A nanobody for a sulfonate transporter's ATP-binding protein

A tryptophan sits in a surface loop of the sulfonate ABC transporter ATP-binding protein from Bacillaceae, near a helix carrying both greasy and positively charged side chains. That patch was the site for this nanobody. None of these binders was made or tested, and every structure and binding effect is a prediction.

Target sequence: MPSQIIMRNIDMIFTSDRKQTHVLDDIDLTINKGEIYCLLGPSGCGKSTILKLLAGFESPTRGKVTVNQEIVKSIGPDRAVVFQTPNLFPWLTVFENVVFGLRMKKSSPDELKEKSSKFIEAVGLKGFEKHYPHELSGGMQQRAAIARALVNDPTVLLMDEPFAALDAQTRSLMQELVMDVWEQFHTTILFITHDIDEAIFIGDRIGVMSRNPGLIKKEYAIELPRPRTIDVITTFEFLDYKSAILKQIQEEVKTSH

Starting nanobody: QVQLVESGGGLVQPGGSLRLSCAASGFTISDADMTWVRQAPGKGPEWIADIWDGDISYRDDSTKGRFTISRDNAKNTLYLQMTSLKPEDTALYYCTAIDFPGGYPFFYTEYRGPGTQVTVSS

Predicted complex (target, then binder):
């Protein structure tokens, strides 16, 4: 699998008043085309900073970030983001939210209809096209946000704890949705989470971060067969991954003080 | 400091006309998607029309042909000309500005005015 996302020797230092905070320390990260890479770590470890660098909101203090061998210098449409908060425009319907970016690029009415139908159906919102965000559950709003992200045919999808605010049942359904959508489109995904089970269930690879400063301590290759169903979480293979990752996280607490 | 201030609302009889204004400060309206939105009592907000990159779009509904969006870049002001007003047009009308850094629809800055009340009644 060819590498699609490369971060090389990334440092991120923020300066305020007379103090520097070293948020990311010598990050090396490679994500292959069509791969789901999960980034796992505690709050404040710099996971969101890595996402901001890949999206183009920030420039690294040292090192470089590339997507398809092109340096990321600014925000671009080839890297779509799904946040924990869906941020749908409340005055627009599901359809209008999903096609908003295409309409801003002056895509034809036929293209708007064709692409919206494809992705709205893919996220399980067929029949809700004329609904407004306030008429949707939190999970349905996130489904709409995912459709909106995908409709622009991004090279990569960046997901920042996208299900953290959802109840357990809805969260499980959304995890299955991500896997179903990935099976259809094979979009390269960076998935940020603090949930070990979520990372193993979704990911092909898991990077475990420490904090103070943020760095990737270890990577795990998850070789569980796809498609994965909820039954996988009780298998010995799944539990072996979970045990290893949990042990790694406990080691991080001991060494980071 | 970005600010949007609407004016021109009021009480009007059915069949009447009003011209709403949205004065912008702190940014250039020609650089943003400028939208008129209304919210009727007990309903969610609904966009009416926008201007983006010189192109005008209208929601395909009963306001099309009666409402005309326009702007004056020299005055940095957005307008909504309303004619043949109906009681169903009674709502709070406000403008929004959405700025898309690099044309990227998922990271945007949204500015909203406080709105101007339009009441269509005998």
């Amino acid at each position: 699998m060819p590498s699609q996302i490369i971060m090389r020797n990334i440092d991120m230092i923020f300066t305020s008043d007379r103090k520097q905070t070293h948020v990311l320390d010598d990050i090396d990260l490679t994500i292959n085309k069509g791969e789901i890479y999960c980034l796992l770590g505690p709050s404040g470890c710099g996971k969101s900073t890595i996402l901001k660098l890949l999206a183009g909101f920030e420039s690294p203090t040292r090192g470089k970030v590339t997507v398809n061998q092109e340096i990321v210098k600014s925000i671009g449409p080839d890297r779509a983001v799904v946040f924990q908060t869906p941020n749908l425009f409340p005055w627009l319907t599901v359809f209008e939210n999903v096609v908003f970016g295409l309409r801003m690029k002056k895509s034809s009415p036929d293209e708007l209809k064709e692409k919206s139908s494809k992705f709205i159906e893919a996220v399980g919102l067929k029949g809700f096209e004329k609904h407004y965000p306030h008429e949707l559950s939190g999970g349905m709003q996130q489904r709409a946000a995912i459709a909106r992200a995908l409709v622009n045919d991004p090279t990569v999808l960046l997901m920042d704890e996208p299900f953290a605010a959802l109840d357990a049942q809805t969260r499980s359904l959304m995890q299955e949705l991500v896997m179903d959508v990935w099976e259809q489109f094979h979009t390269t995904i960076l998935f940020i989470t603090h949930d070990i089970d979520e990372a193993i269930f979704i990911g092909d690879r898991i990077g475990v971060m420490s904090r103070n400063p943020g760095l990737i301590k270890k990577e795990y290759a998850i070789e569980l067969p796809r498609p994965r169903t909820i039954d996988v979480i009780t298998t010995f293979e799944f539990l072996d991954y979970k045990s290893a990752i949990l042990k790694q996280i406990q080691e991080e607490v001991k060494t980071s003080h | 400091q970005v600010q949007l201030v609407e004016s021109g609302g009021g009480l009007v009889q059915p069949g009447g006309s009003l011209r709403l204004s949205c004065a912008a400060s702190g940014f250039t309206i020609s650089d943003a998607d400028m939208t008129w939105v209304r919210q009727a009592p007990g309903k969610g907000p609904e966009w009416i029309a926008d201007i983006w990159d010189g192109d005008i779009s209208y929601r395909d509904d009963s306001t099309k042909g009666r409402f005309t969006i326009s702007r004056d870049n020299a005055k940095n002001t957005l307008y909504l000309q309303m004619t043949s007003l109906k009681p169903e047009d009674t709502a709070l009308y406000y403008c929004t500005a959405i700025d898309f850094p690099g044309g990227y629809p998922f990271f945007y800055t949204e500015y909203r005015g406080p709105g101007t009340q339009v009441t269509v009644s005998s």

Residues are numbered sequentially along each chain, without an antibody scheme. Initially, the nanobody's framework residues Val37, Pro45 and Trp47 gathered around the target's Trp91. Its CDR2 loop formed salt bridges with target Glu96, Arg103 and Lys106, while CDR3 covered a mostly hydrophobic surface. Each round edited the parent sequence, meaning the best design so far.

Round 1 made D50N and D55I in CDR2, and predicted affinity decreased. The two aspartates had paired with the target's Arg103 and Lys106, respectively. The variant could not be placed reliably, but removing both negative charges beside a basic patch was a plausible cause. Neither edit was kept.

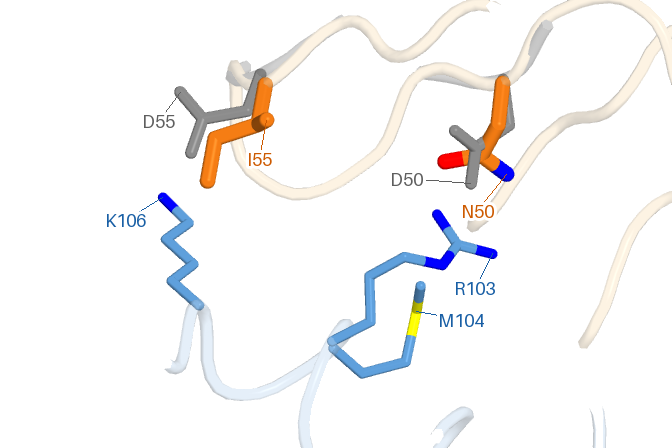
D50N and D55I overlaid on the parent pose near target Arg103 and Lys106, with old side chains gray, new ones orange and target residues blue. Each close-up shows one of several predicted models, with close polar atoms joined by dashes; the text follows the consensus of the predictions, so the two can differ.

Round 2 combined D33V in CDR1 with P105N in CDR3, and the variant was predicted to bind far better. Asp33 had rested against the target's Met104, and valine reached both that residue and target Phe100, probably sparing a charge from a greasy environment. Asn105 touched target Ile75 where proline had touched Gly101, which the binder's Tyr104 now covered. Either edit could have driven the gain, and both entered the parent sequence.

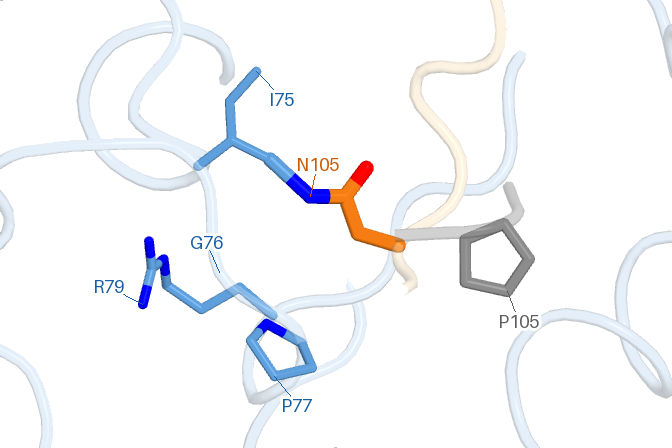
P105N near target Ile75, Gly76, Pro77 and Arg79, with the old binder overlaid on the new pose.

Round 3 tried Y104Q and N105Y in CDR3, leaving predicted affinity about the same. Position 104 moved from the target's Gly101, Lys105 and Asn152 to its Ile75–Pro77 loop, while position 105 left Ile75 for target Phe100 and Gly101. The neighbours seemed to trade jobs, keeping a tyrosine on the helix and an amide by the loop. The parent sequence stayed.

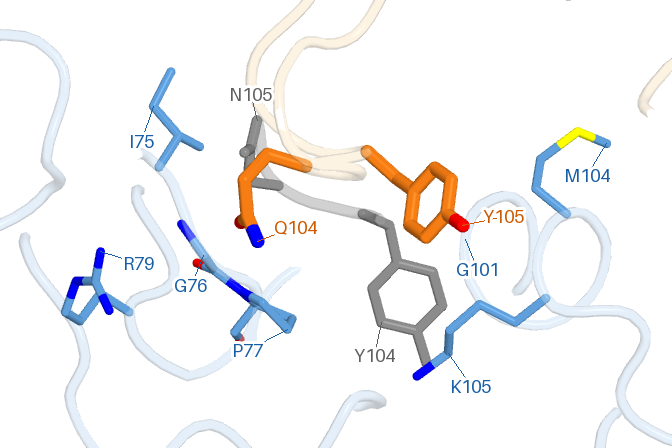
Y104Q and N105Y near target Ile75, Pro77 and Gly101, with the old binder overlaid on the new pose.

Round 4 introduced V33F in CDR1 and R59V in CDR2, and the modelled interface deteriorated sharply. Val33 had fitted against target Phe100 and Met104, while Arg59 had made a salt bridge to Glu96 and a hydrogen bond to Tyr132. No dependable pose emerged, so crowding by the ring and loss of those polar links were only possible explanations. The pair was dropped.

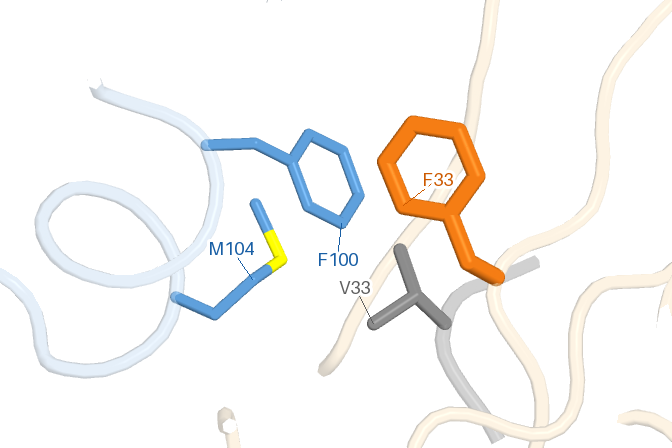
V33F beside target Phe100 and Met104.

In round 5, the CDR3 edits F100M and Y108N made little difference to predicted binding. Methionine kept the old contact with target Met104 and added target Phe100, whereas Asn108 gave up the tyrosine's contact with Phe89. A flexible hydrophobic chain apparently could stand in for the ring at position 100, but neither edit was adopted.

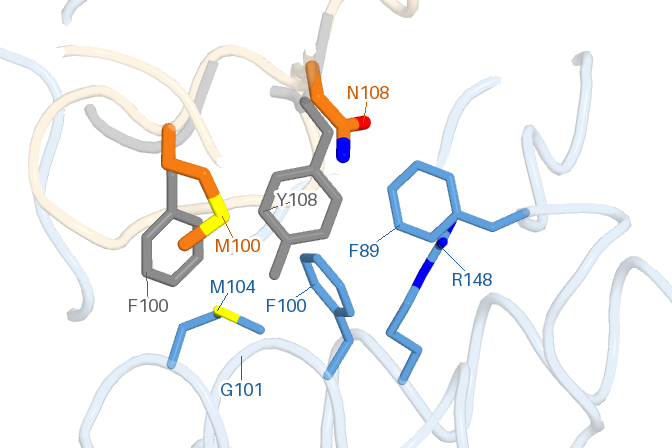
F100M and Y108N with target Phe89, Phe100 and Met104.

Round 6 brought T96I and P101V to CDR3, and predicted affinity increased. Isoleucine lay against the target's Trp91 as threonine had, presumably offering the indole ring more nonpolar surface. Valine settled onto target Ile75, which proline had only grazed, and the binder's Arg59 gained a hydrogen bond to the Trp91 backbone. Both edits were carried forward, their separate contributions unknown.

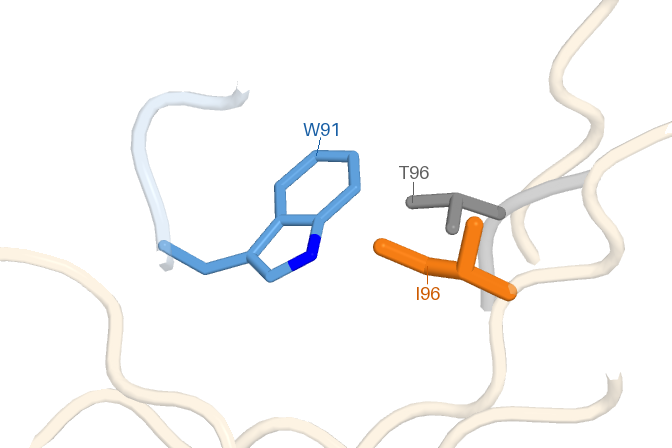
T96I beside target Trp91.

Round 7 added hydroxyls to two CDR3 rings through F100Y and F106Y, and the modelled interface was about as good as before. Tyr100 stayed on the target's Phe100 and Met104. Tyr106 leaned on target Val81 and Phe83, where phenylalanine had merely brushed Phe83. The extra contact brought no clear benefit, and the parent sequence stood.

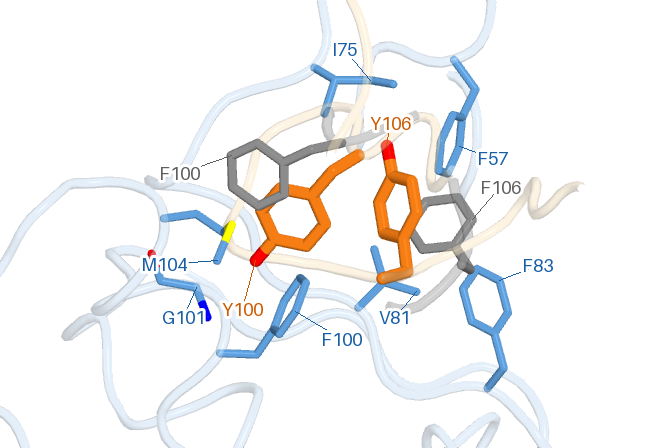
F100Y and F106Y among target Val81, Phe83, Phe100 and Met104.

Round 8 paired I96T with F106Y, a combination predicted to diminish binding. Threonine still met target Trp91. Tyr106 moved to target Phe100, Gly101 and Arg148, hydrogen bonding to Asn152 and the Gly101 backbone, while the binder's Asp53 lost its packing and backbone hydrogen bond with target Lys106. That loss, or the more polar partner for Trp91, may have outweighed the new bonds. The variant was set aside.

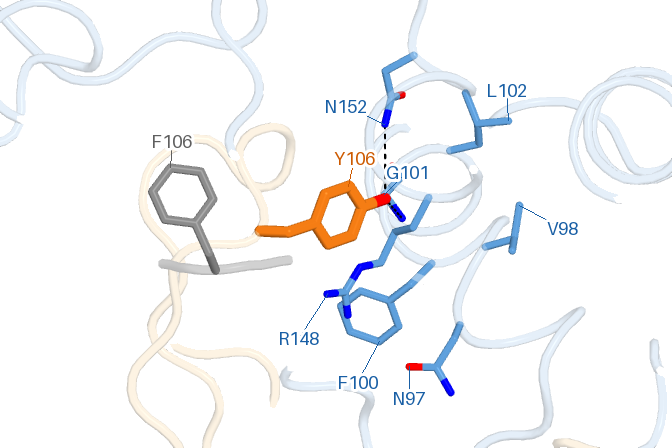
F106Y near target Phe100, Gly101, Arg148 and Asn152, with the old binder overlaid on the new pose.

Round 9 joined W52Y in CDR2 to F106Y, and predicted affinity held roughly steady. Tyr52 remained against target Met104 but lacked the tryptophan's hydrogen bond to its backbone, suggesting that bond was dispensable here. Tyr106 found target Ala80 this time, a hint that it had no settled place. Neither edit was retained.

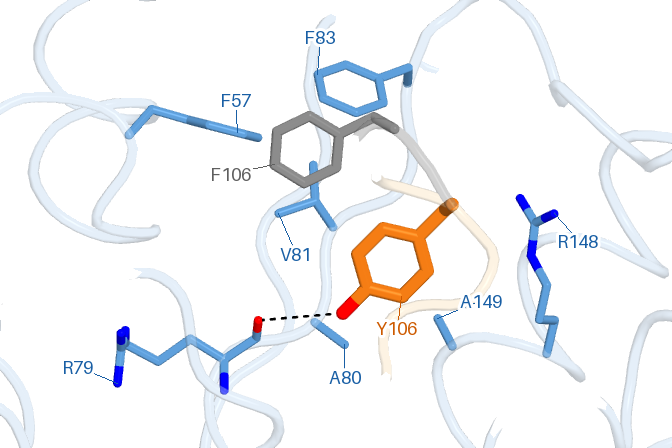
F106Y near target Ala80, Val81 and Phe83.

Round 10 made A32F in CDR1 and E110R in CDR3, and the nanobody was predicted to bind better. Neither new side chain touched the target consistently, although Glu110 had lain against Trp91, so their own contacts did not explain the result. The pose shifted, however. The binder's Asn105 gained hydrogen bonds to the backbone of target Gly76 and Arg79, while the binder's Phe100 left the helix. The benefit may have been indirect, and both edits joined the parent sequence.

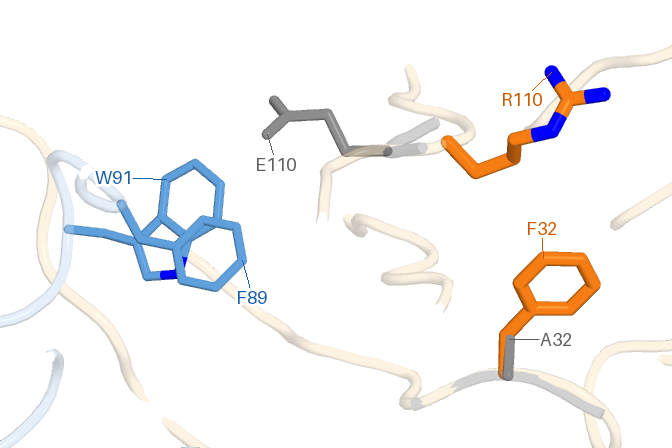
A32F and E110R with target Phe89 and Trp91.

In round 11, D55E in CDR2 and T109P in CDR3 left predicted binding essentially unchanged. The longer acid still touched target Lys106 but lost the salt bridge, while proline sat more closely on target Phe89 and Trp91 than threonine had. The effects may have cancelled, and the parent sequence remained.

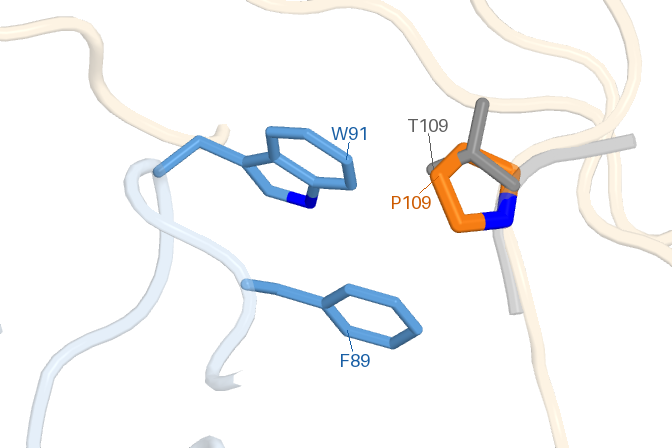
T109P beside target Phe89 and Trp91.

Round 12 tried Y104N with F106Y, and the variant was predicted to bind about equally well. Position 104 left the target's helix for its Ile75–Pro77 loop, taking over the hydrogen bond to Gly76 from the binder's Asn105. Tyr106 kept target Phe57 and Val81 but lost Ile75. This looked like a reshuffling of contacts, and it was not carried forward.

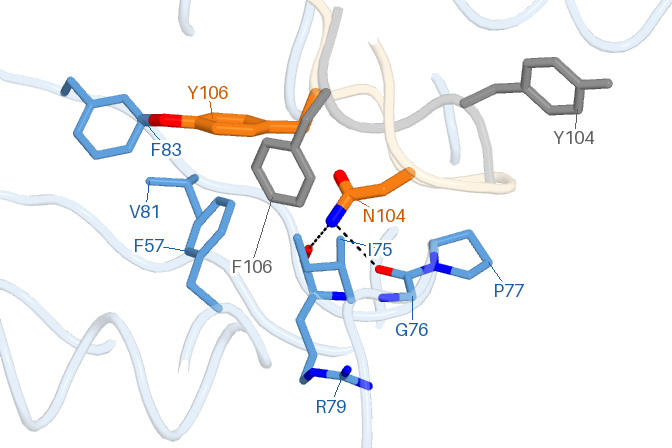
Y104N and F106Y among target Phe57, Ile75, Gly76, Pro77 and Val81.

Round 13 placed D50W and S57W in CDR2, and predicted affinity decreased steeply. Asp50 had formed a salt bridge with target Arg103, and Ser57 a hydrogen bond. Both tryptophans touched that arginine, and Trp50 also reached target Leu92, Phe100 and Met104, but the polar bonds were gone. Covering a charge while removing its partners was probably costly. The edits were discarded.

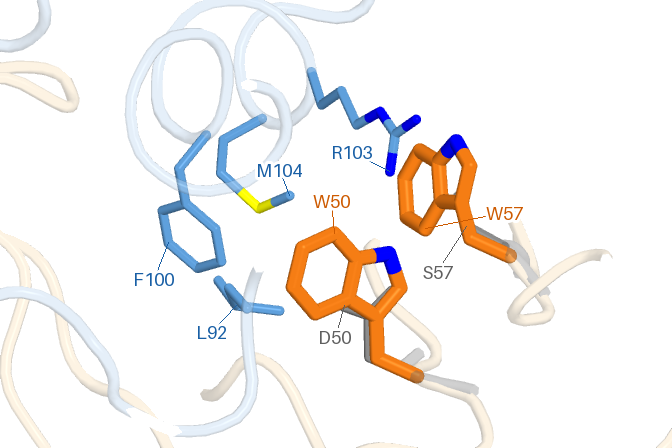
D50W and S57W with target Leu92, Phe100, Arg103 and Met104.

Round 14 combined I96T and Y104G, with no appreciable change in predicted affinity. Threonine again stayed on target Trp91, and glycine only skimmed the helix that tyrosine had covered. The binder's Phe100 picked up target Gly101 and Met104, perhaps compensating. Neither Ile96 nor Tyr104 seemed essential in this setting, but the parent sequence was kept.

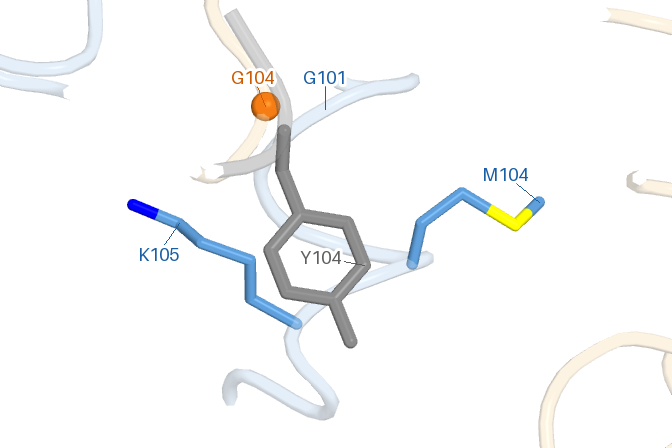
Y104G beside target Gly101, Met104 and Lys105.

The best design came from round 10. It carried A32F, D33V, T96I, P101V, P105N and E110R, and was predicted to bind far better than the starting nanobody.

Final sequence: QVQLVESGGGLVQPGGSLRLSCAASGFTISDFVMTWVRQAPGKGPEWIADIWDGDISYRDDSTKGRFTISRDNAKNTLYLQMTSLKPEDTALYYCIAIDFVGGYNFFYTRYRGPGTQVTVSS

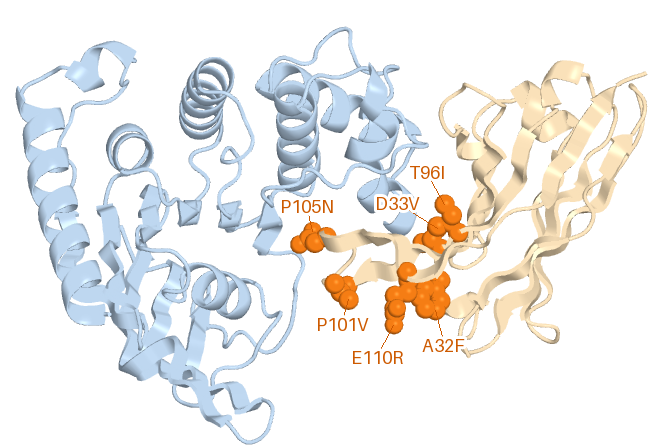
The final complex, with the target pale blue, the binder pale orange and the side chains that differ from the start as orange spheres.

The predictions favored a binder that surrounded the target's Trp91 with hydrophobic side chains at positions 37, 45, 47 and 96, although threonine at 96 was tolerated in one setting. Elsewhere, the preferred design put a small nonpolar residue at 33 against target Met104, valine at 101 against Ile75, and asparagine at 105 along the Gly76–Arg79 backbone. Its phenylalanines at 106 and 107 covered hydrophobic patches around target Val81 and Phe89. Because edits came in pairs, these preferences were inferences, and Phe32 and Arg110 had no direct role to point to.

The target's charges appeared to want polar partners: Asp50 and Ser57 for Arg103, acids at 53 and 55 for Lys106, and Arg59 near Glu96 and Tyr132. Binder positions 100, 104 and 108 were more forgiving, and tyrosine at 106 never featured in an improvement. The combinations to avoid, by these predictions, were those that neutralized the CDR2 acids, crowded Arg103 with aromatic rings, or enlarged position 33 while removing Arg59.